Designing a nanobody against a RES domain protein

How does a binder grip a surface that is both greasy and polar? The site on this RES domain-containing protein from Balneolaceae mixes helices bearing leucines with loops bearing histidines and charged residues. A binder has to cover exposed hydrocarbon without stranding the polar groups beside it. Every structure and binding outcome here comes from computed models of the complex, not from measurement.

Target sequence: MEVFRITKSSYSRDLNGEGARRHGGRWNAVGTPMLYTSEHESLAALEVLAHISLASAPDDLALVAIHIPNPGKPRIIRPEQLPDHWRSYPASDELAEMGTQWIQSQDSLLLKVPSVLIPSEWNILINPGHPDFDTIDIREVRPFQFDDRLRN

Starting nanobody: QVQLQESGGGLVQPGGSLRLSCSASGSISNILFLGWYRQALGKQRELVANIAVDGNTNYIDSVKGRFTISRDNAKNMVYLQMNSLKPEDTAVYFCNALEVLNVRSLKFESYWGQGTQVTVSS

This is the structural model for those sequences.
Amino acid sequence: MEVFRITKSSYSRDLNGEGARRHGGRWNAVGTPMLYTSEHESLAALEVLAHISLASAPDDLALVAIHIPNPGKPRIIRPEQLPDHWRSYPASDELAEMGTQWIQSQDSLLLKVPSVLIPSEWNILINPGHPDFDTIDIREVRPFQFDDRLRN
Amino acid sequence: QVQLQESGGGLVQPGGSLRLSCSASGSISNILFLGWYRQALGKQRELVANIAVDGNTNYIDSVKGRFTISRDNAKNMVYLQMNSLKPEDTAVYFCNALEVLNVRSLKFESYWGQGTQVTVSS
Repeated sequence: MEVFRITKSSYSRDLNGEGARRHGGRWNAVGTPMLYTSEHESLAALEVLAHISLASAPDDLALVAIHIPNPGKPRIIRPEQLPDHWRSYPASDELAEMGTQWIQSQDSLLLKVPSVLIPSEWNILINPGHPDFDTIDIREVRPFQFDDRLRN
Repeated sequence: QVQLQESGGGLVQPGGSLRLSCSASGSISNILFLGWYRQALGKQRELVANIAVDGNTNYIDSVKGRFTISRDNAKNMVYLQMNSLKPEDTAVYFCNALEVLNVRSLKFESYWGQGTQVTVSS
């Protein structure tokens, strides 16, 4: 199984979920490490696009392809299991609690969650504290840039 | 397809405020970006502000701290609150929606309103 993330080149080798631990995210409370990836490169690109300014987009982004040899049985959260406001801005603390409880449970290596951007598409959350985490590896790191047509 | 209609433009004195509204003909819940562009006479249309589907906002430097974009998905509305208006803000303001047509190929389509005139003059 391969999953994808886009991050700054200086962090492209870091799989420890430290950014999420420090800042929190939609699916994790501050203090809980979590590695955010997308099922497809194109979804990873959209996830970054929604969170950056195209007028000041970083020029030091990298695409990271991550290989998961033994994904096991991922836990799946479907849109029907989520509160009605799960896509609202700002992000609900309920989602961060759900993801944090999953991390703490050690239930699975992977959690599949719907994308707020494209709800029929999957983001893949990885538990850095799971016993099988050390089996994952980076298959590819390459430079990434957005198409200049998106700046206009 | 989404049809957009702007309102709230007009004549205002320097330092004044206006609130632009944009009504969408359909659901905006899945629109990747909603935004406001402006075109001054004899100039190219430029981005002013946009708001992503998850609520993240972006502004050009000349309007930061003065303009606020918001979206109301339940009402299918996009707003631009414009405070501390300056003569250089004079332009036709356009509402824009950017829809993802195909995620795998990153194919997008833009929809535009007809525009509303904002004039800042003493």

Numbering runs sequentially along each chain, with no antibody scheme. Every change is in the binder and is made on the current lead, initially the starting nanobody.

Does V100I, in CDR3, leave binding intact? Result: Yes, predicted binding is essentially untouched. Isoleucine rests on target L46 as valine does, and binder F108 gains contact with target L49. The extra carbon seems tolerated but unrewarded, so the lead keeps valine.

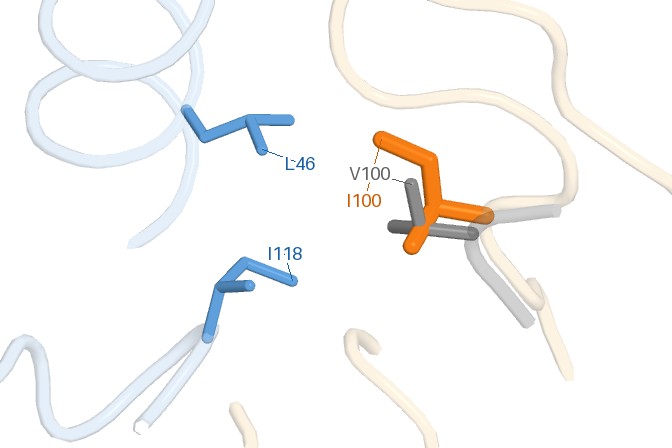
V100I beside target L46 and I118, with the old side chain in gray, the new one in orange and target residues in blue. The close-ups each come from a single predicted structure, whose polar contacts are dashed; a bond that most other predictions lack is treated as absent in the text.

Could you tell me whether L106N, also in CDR3, improves affinity? Result: No, predicted affinity drops sharply. Leucine lies against target S42 and L46, whereas the variant has no reliable pose. Asparagine is similar in size but polar, and probably makes a poor cover for a helix leucine. The change is dropped.

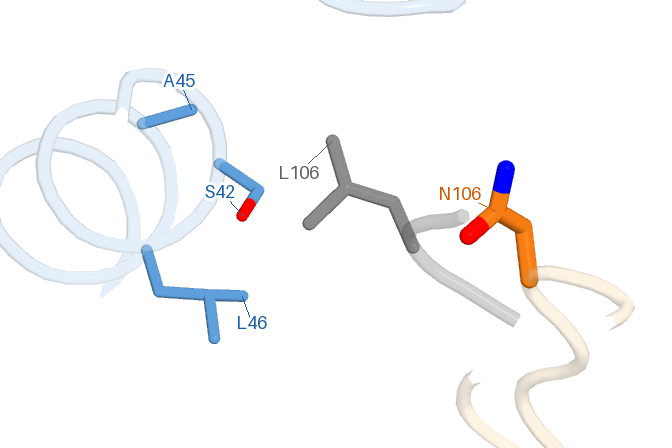
L106N, laid onto the earlier pose, with target S42, A45 and L46.

Does V103M give better affinity than the current lead has? Result: No, far poorer affinity is predicted. This CDR3 valine touches target L46 and I118 while its backbone hydrogen-bonds to target S42. With methionine, the binder cannot be placed confidently. Both residues are hydrophobic, so shape may be what matters, and valine stays.

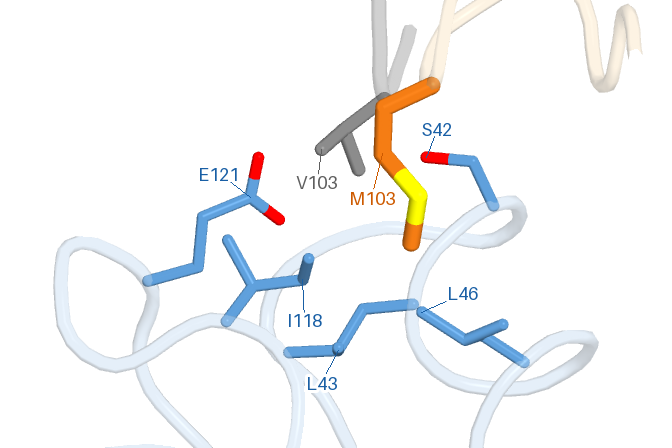
V103M among target S42, L43, L46, I118 and E121.

Would D54H, in CDR2, damage the interface? Result: Yes, modelled binding likely suffers. The aspartate sits against target H51 and hydrogen-bonds to it. Histidine replaces a small negative group with a larger, mostly neutral ring that may suit this partner less well, though the pose is too uncertain to tell. The lead is unchanged.

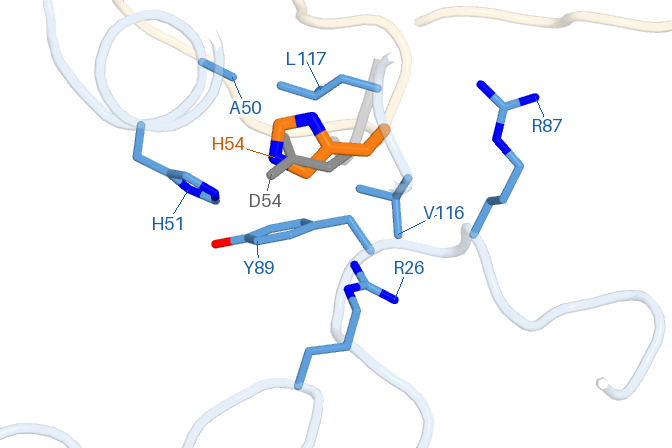
D54H with target R26, H51 and their neighbours.

Does binding survive F33M, in CDR1? Result: Yes, and it is predicted to improve. Phenylalanine leans on target L49, while methionine meets target A50. Binder L32, L106 and F108 gain contacts with target L117, A45 and L49 respectively, although binder N30 loses its hydrogen bond to target R87. A slimmer side chain may let the surrounding hydrophobic residues settle closer. This design becomes the current lead.

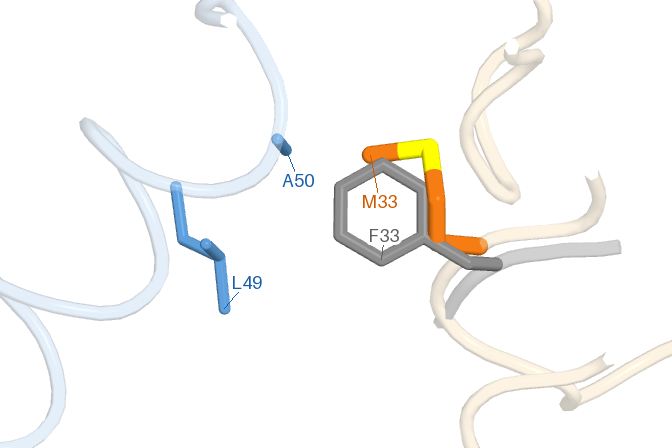
F33M next to target L49 and A50.

Can you say whether N56F, in CDR2, raises affinity? Result: Yes, computed affinity improves. Asparagine hydrogen-bonds to the backbone of target A50 and touches target H51 and Y89. Phenylalanine gives up the bond but keeps both ring neighbours, which plausibly favor an aromatic partner. Binder framework residue L47 also reaches target L54, and binder N58 bonds to the backbone of target I52. N56F joins the lead.

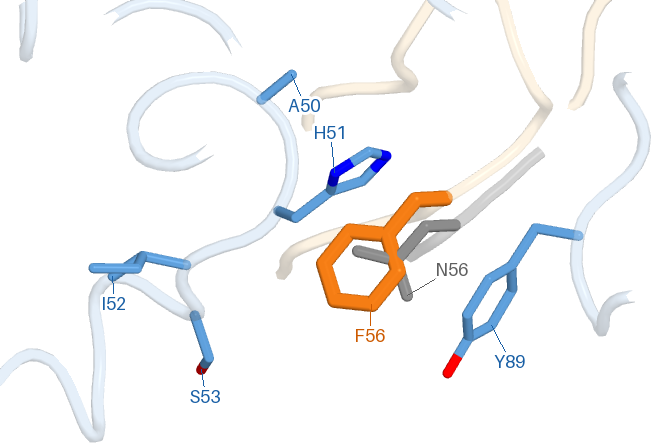
N56F with target A50, H51, I52, S53 and Y89.

Does D54L/N58V/F108V bind more tightly than the current lead? Result: No, expected affinity is much poorer. In this lead, binder D54 forms a salt bridge with target R26, hydrogen-bonds to target H51, touches target V116 and pairs backbones with target Y89. Binder N58 bonds to the backbone of target I52 and S53, and binder F108 covers target L46, L49 and L150. The variant, with no dependable pose, removes polar side chains and shrinks a hydrophobic one. The blame cannot be divided, and none of the changes is kept.

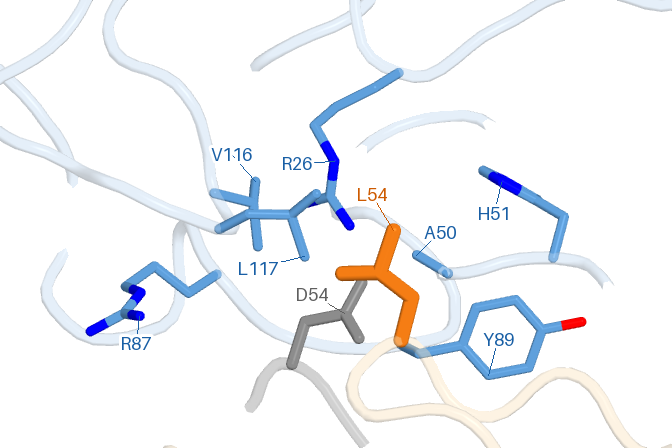
The D54L change, with target R26, H51, Y89, V116 and nearby residues.

Would V103Y harm the interface? Result: Yes, predicted binding suffers badly. Tyrosine retains valine's contacts with target L46, I118 and E121 and adds a hydrogen bond to E121, but the backbone bond to target S42 disappears. The large ring may push the loop out of position, and the new bond evidently does not compensate. Valine stays.

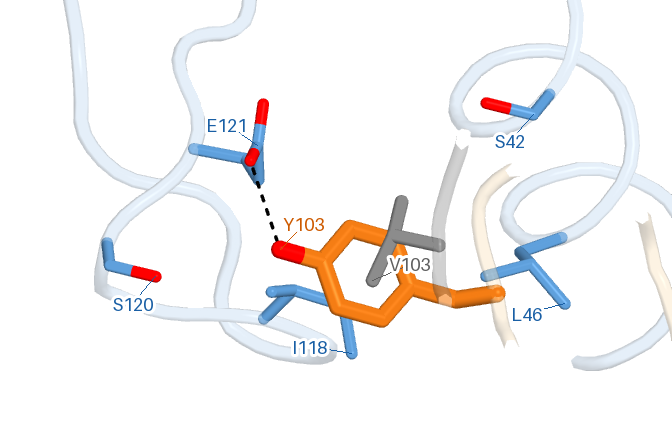
V103Y with target S42, L46, I118, S120 and E121.

Does V103G leave binding intact? Result: No, it severely impairs modelled binding. Glycine preserves the backbone bond to target S42 but has no side chain to meet target L46, I118 or E121. Binder L32 gains target L49, yet the design is discarded. With methionine and tyrosine also faring poorly, the position seems to need both filling and a compact shape.

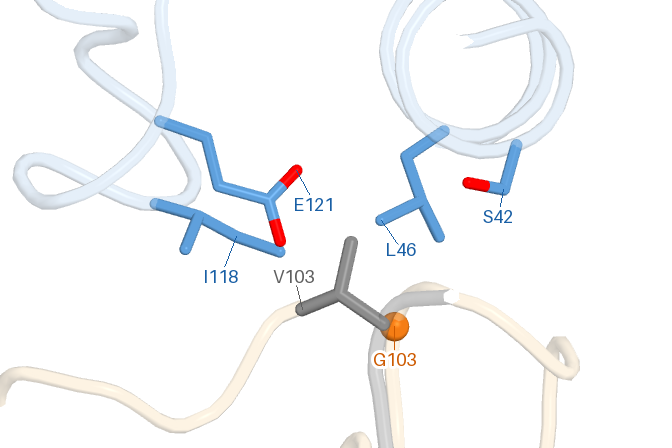
V103G with target S42, L46, I118 and E121.

Could you tell me whether R104T, in CDR3, improves affinity? Result: No, computed affinity falls steeply. Arginine lies along target H40, hydrogen-bonds to it and forms a salt bridge with target E121. Threonine merely grazes target S42, and binder V103 loses touch with E121 too. The missing reach and positive charge are the likely reasons, so the lead keeps arginine.

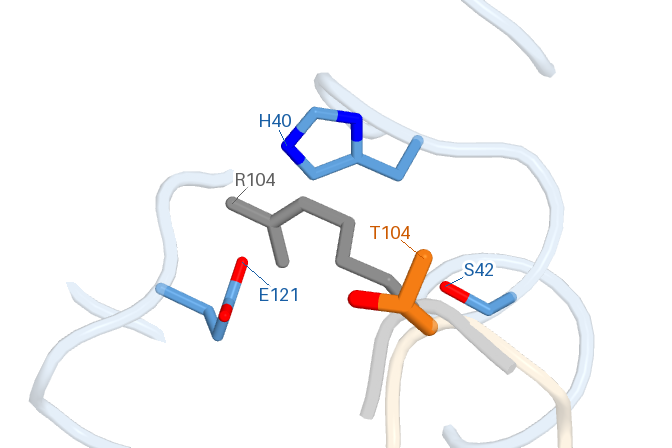
R104T near target H40, S42 and E121.

Does D54Q give better affinity than the current lead has? Result: No, predicted affinity is far poorer. Glutamine still hydrogen-bonds to target H51 and finds the backbone of target A50, but loses the links to target R26, V116 and Y89. Binder M33 and L47 also leave their partners, while binder L32 gains target L49. A longer, neutral amide apparently cannot stand in for the short carboxylate, which stays.

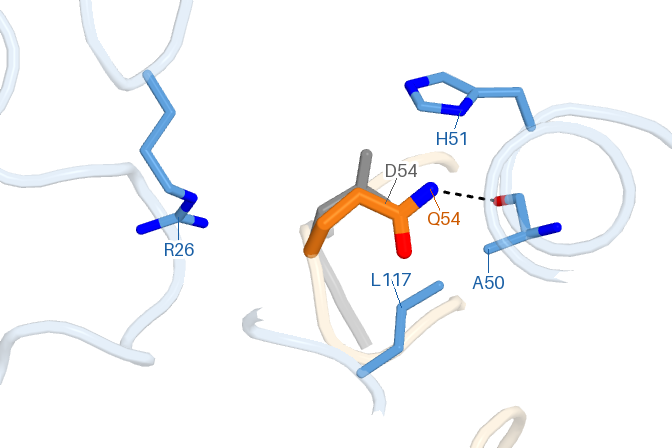
D54Q with target R26, A50, H51 and L117, the old binder laid onto the new pose.

Would M33L/F108L/S110L damage the interface? Result: No, it likely benefits binding in the model. Binder L33 keeps target A50 and adds target L49, which binder L32 and L98 now also meet. In CDR3, binder L108 retains target L150 but gives up L46 and L49, and binder L110 brushes target R149 where serine has no steady partner. Binder V103 loses target L46. The leucines may fit together better around target L49, though no single change can take the credit. All three enter the lead.

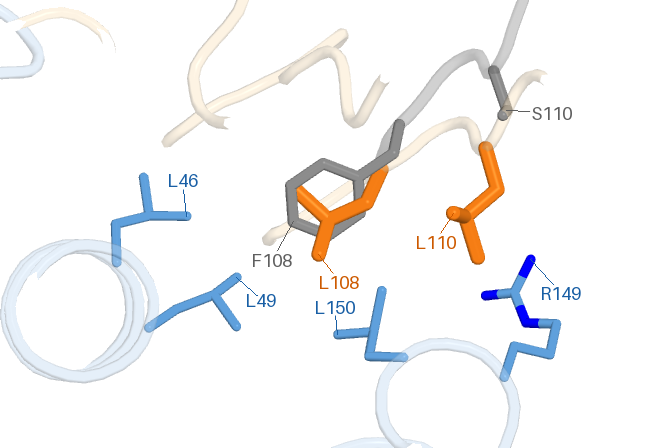
F108L and S110L with target L46, L49, R149 and L150.

Does binding hold up under N58Y/V103I/L108P? Result: No, it is predicted to weaken greatly. In the lead, binder N58 only skims target A50 through S53, binder V103 meets target S42, I118 and E121, and binder L108 covers target L150. No trustworthy pose emerges for the variant. Added bulk or proline's backbone constraint could be responsible, but the effects cannot be separated, and the set is dropped.

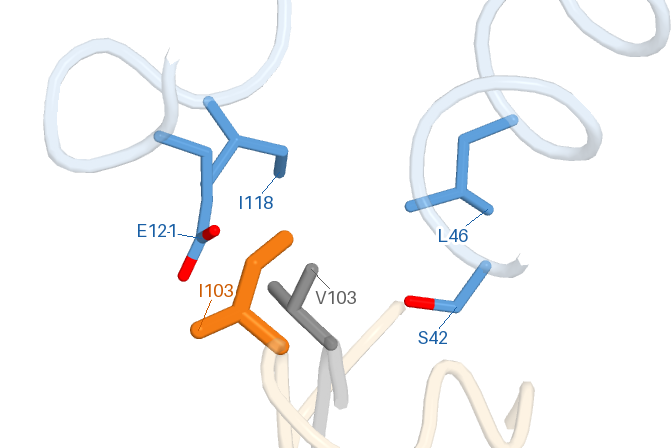
The V103I change, laid onto the earlier pose, with target S42, L46, I118 and E121.

Can you say whether L33F/F56Y/L110N raises affinity? Result: No, expected affinity drops a long way. Binder position 33 still meets target L49 and A50, and position 56 still meets target H51 and Y89. Binder N110 loses the light touch on target R149, while binder D54 and L98 stop packing against target H51 and L49 respectively. These modest shifts do not fully explain so large a fall. The lead stands.

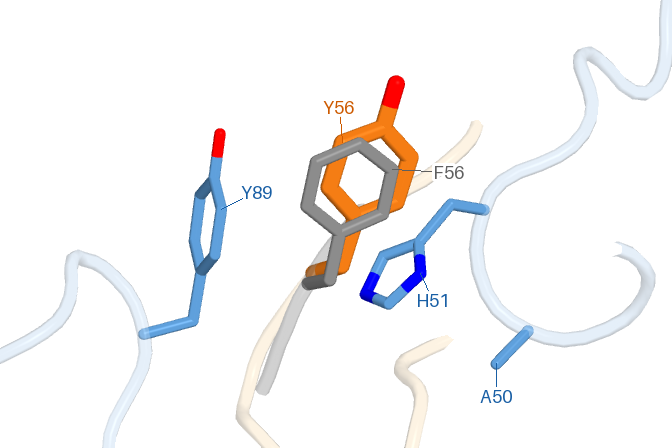
The F56Y change with target A50, H51 and Y89.

Does V53P/D54E/G55A, all in CDR2, bind more tightly than the current lead? Result: No, modelled affinity is much poorer. Proline gives up valine's contact with target L117 and only brushes target R87. Glutamate also lies against R87, abandoning aspartate's whole network, while alanine skims target Y89 as glycine does. Binder L98 loses target L150. The loop seems displaced despite keeping its charge, though any of the changes could be the cause. None is carried forward.

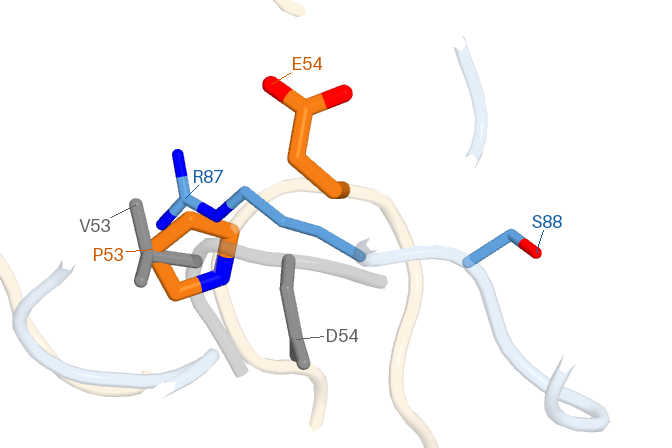
D54E and V53P with target R87 and S88, the old binder laid onto the new pose.

Would F56Y alone harm the interface? Result: No, predicted binding likely holds, at about the same level. Tyrosine rests on target H51 and Y89 like phenylalanine, and its hydroxyl brings no evident gain, so the lead keeps phenylalanine. This suggests that the fall with L33F/F56Y/L110N involves the other changes, alone or in combination.

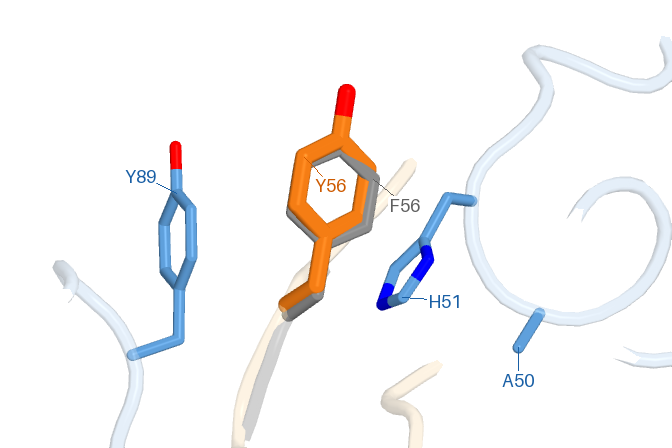
F56Y beside target A50, H51 and Y89.

The best design overall carries F33L/N56F/F108L/S110L. It has a confidently modelled interface and is predicted to bind far better than the starting nanobody.

Final sequence: QVQLQESGGGLVQPGGSLRLSCSASGSISNILLLGWYRQALGKQRELVANIAVDGFTNYIDSVKGRFTISRDNAKNMVYLQMNSLKPEDTAVYFCNALEVLNVRSLKLELYWGQGTQVTVSS

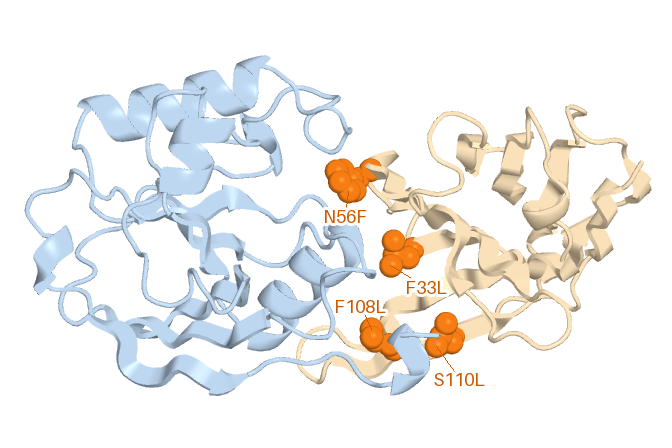
The whole final complex, with the target in pale blue, the binder in pale orange and side chains that differ from the start as orange spheres.

So what does this target want from a binder? The predictions favor aliphatic cover for its leucines: binder L32, L33 and L98 around target L49, valine or isoleucine at binder position 100 and leucine at 106 against target L46, and binder L108 on target L150. They favor a compact valine at binder position 103, beside target I118 with its backbone bonded to target S42, and an aromatic ring at binder position 56 against target H51 and Y89.

The models also favor charged anchors, with binder D54 facing target R26 and H51, and binder R104 facing target H40 and E121. They argue against replacing either anchor, making position 106 polar, or enlarging or emptying position 103, even when the substitute offers a new hydrogen bond.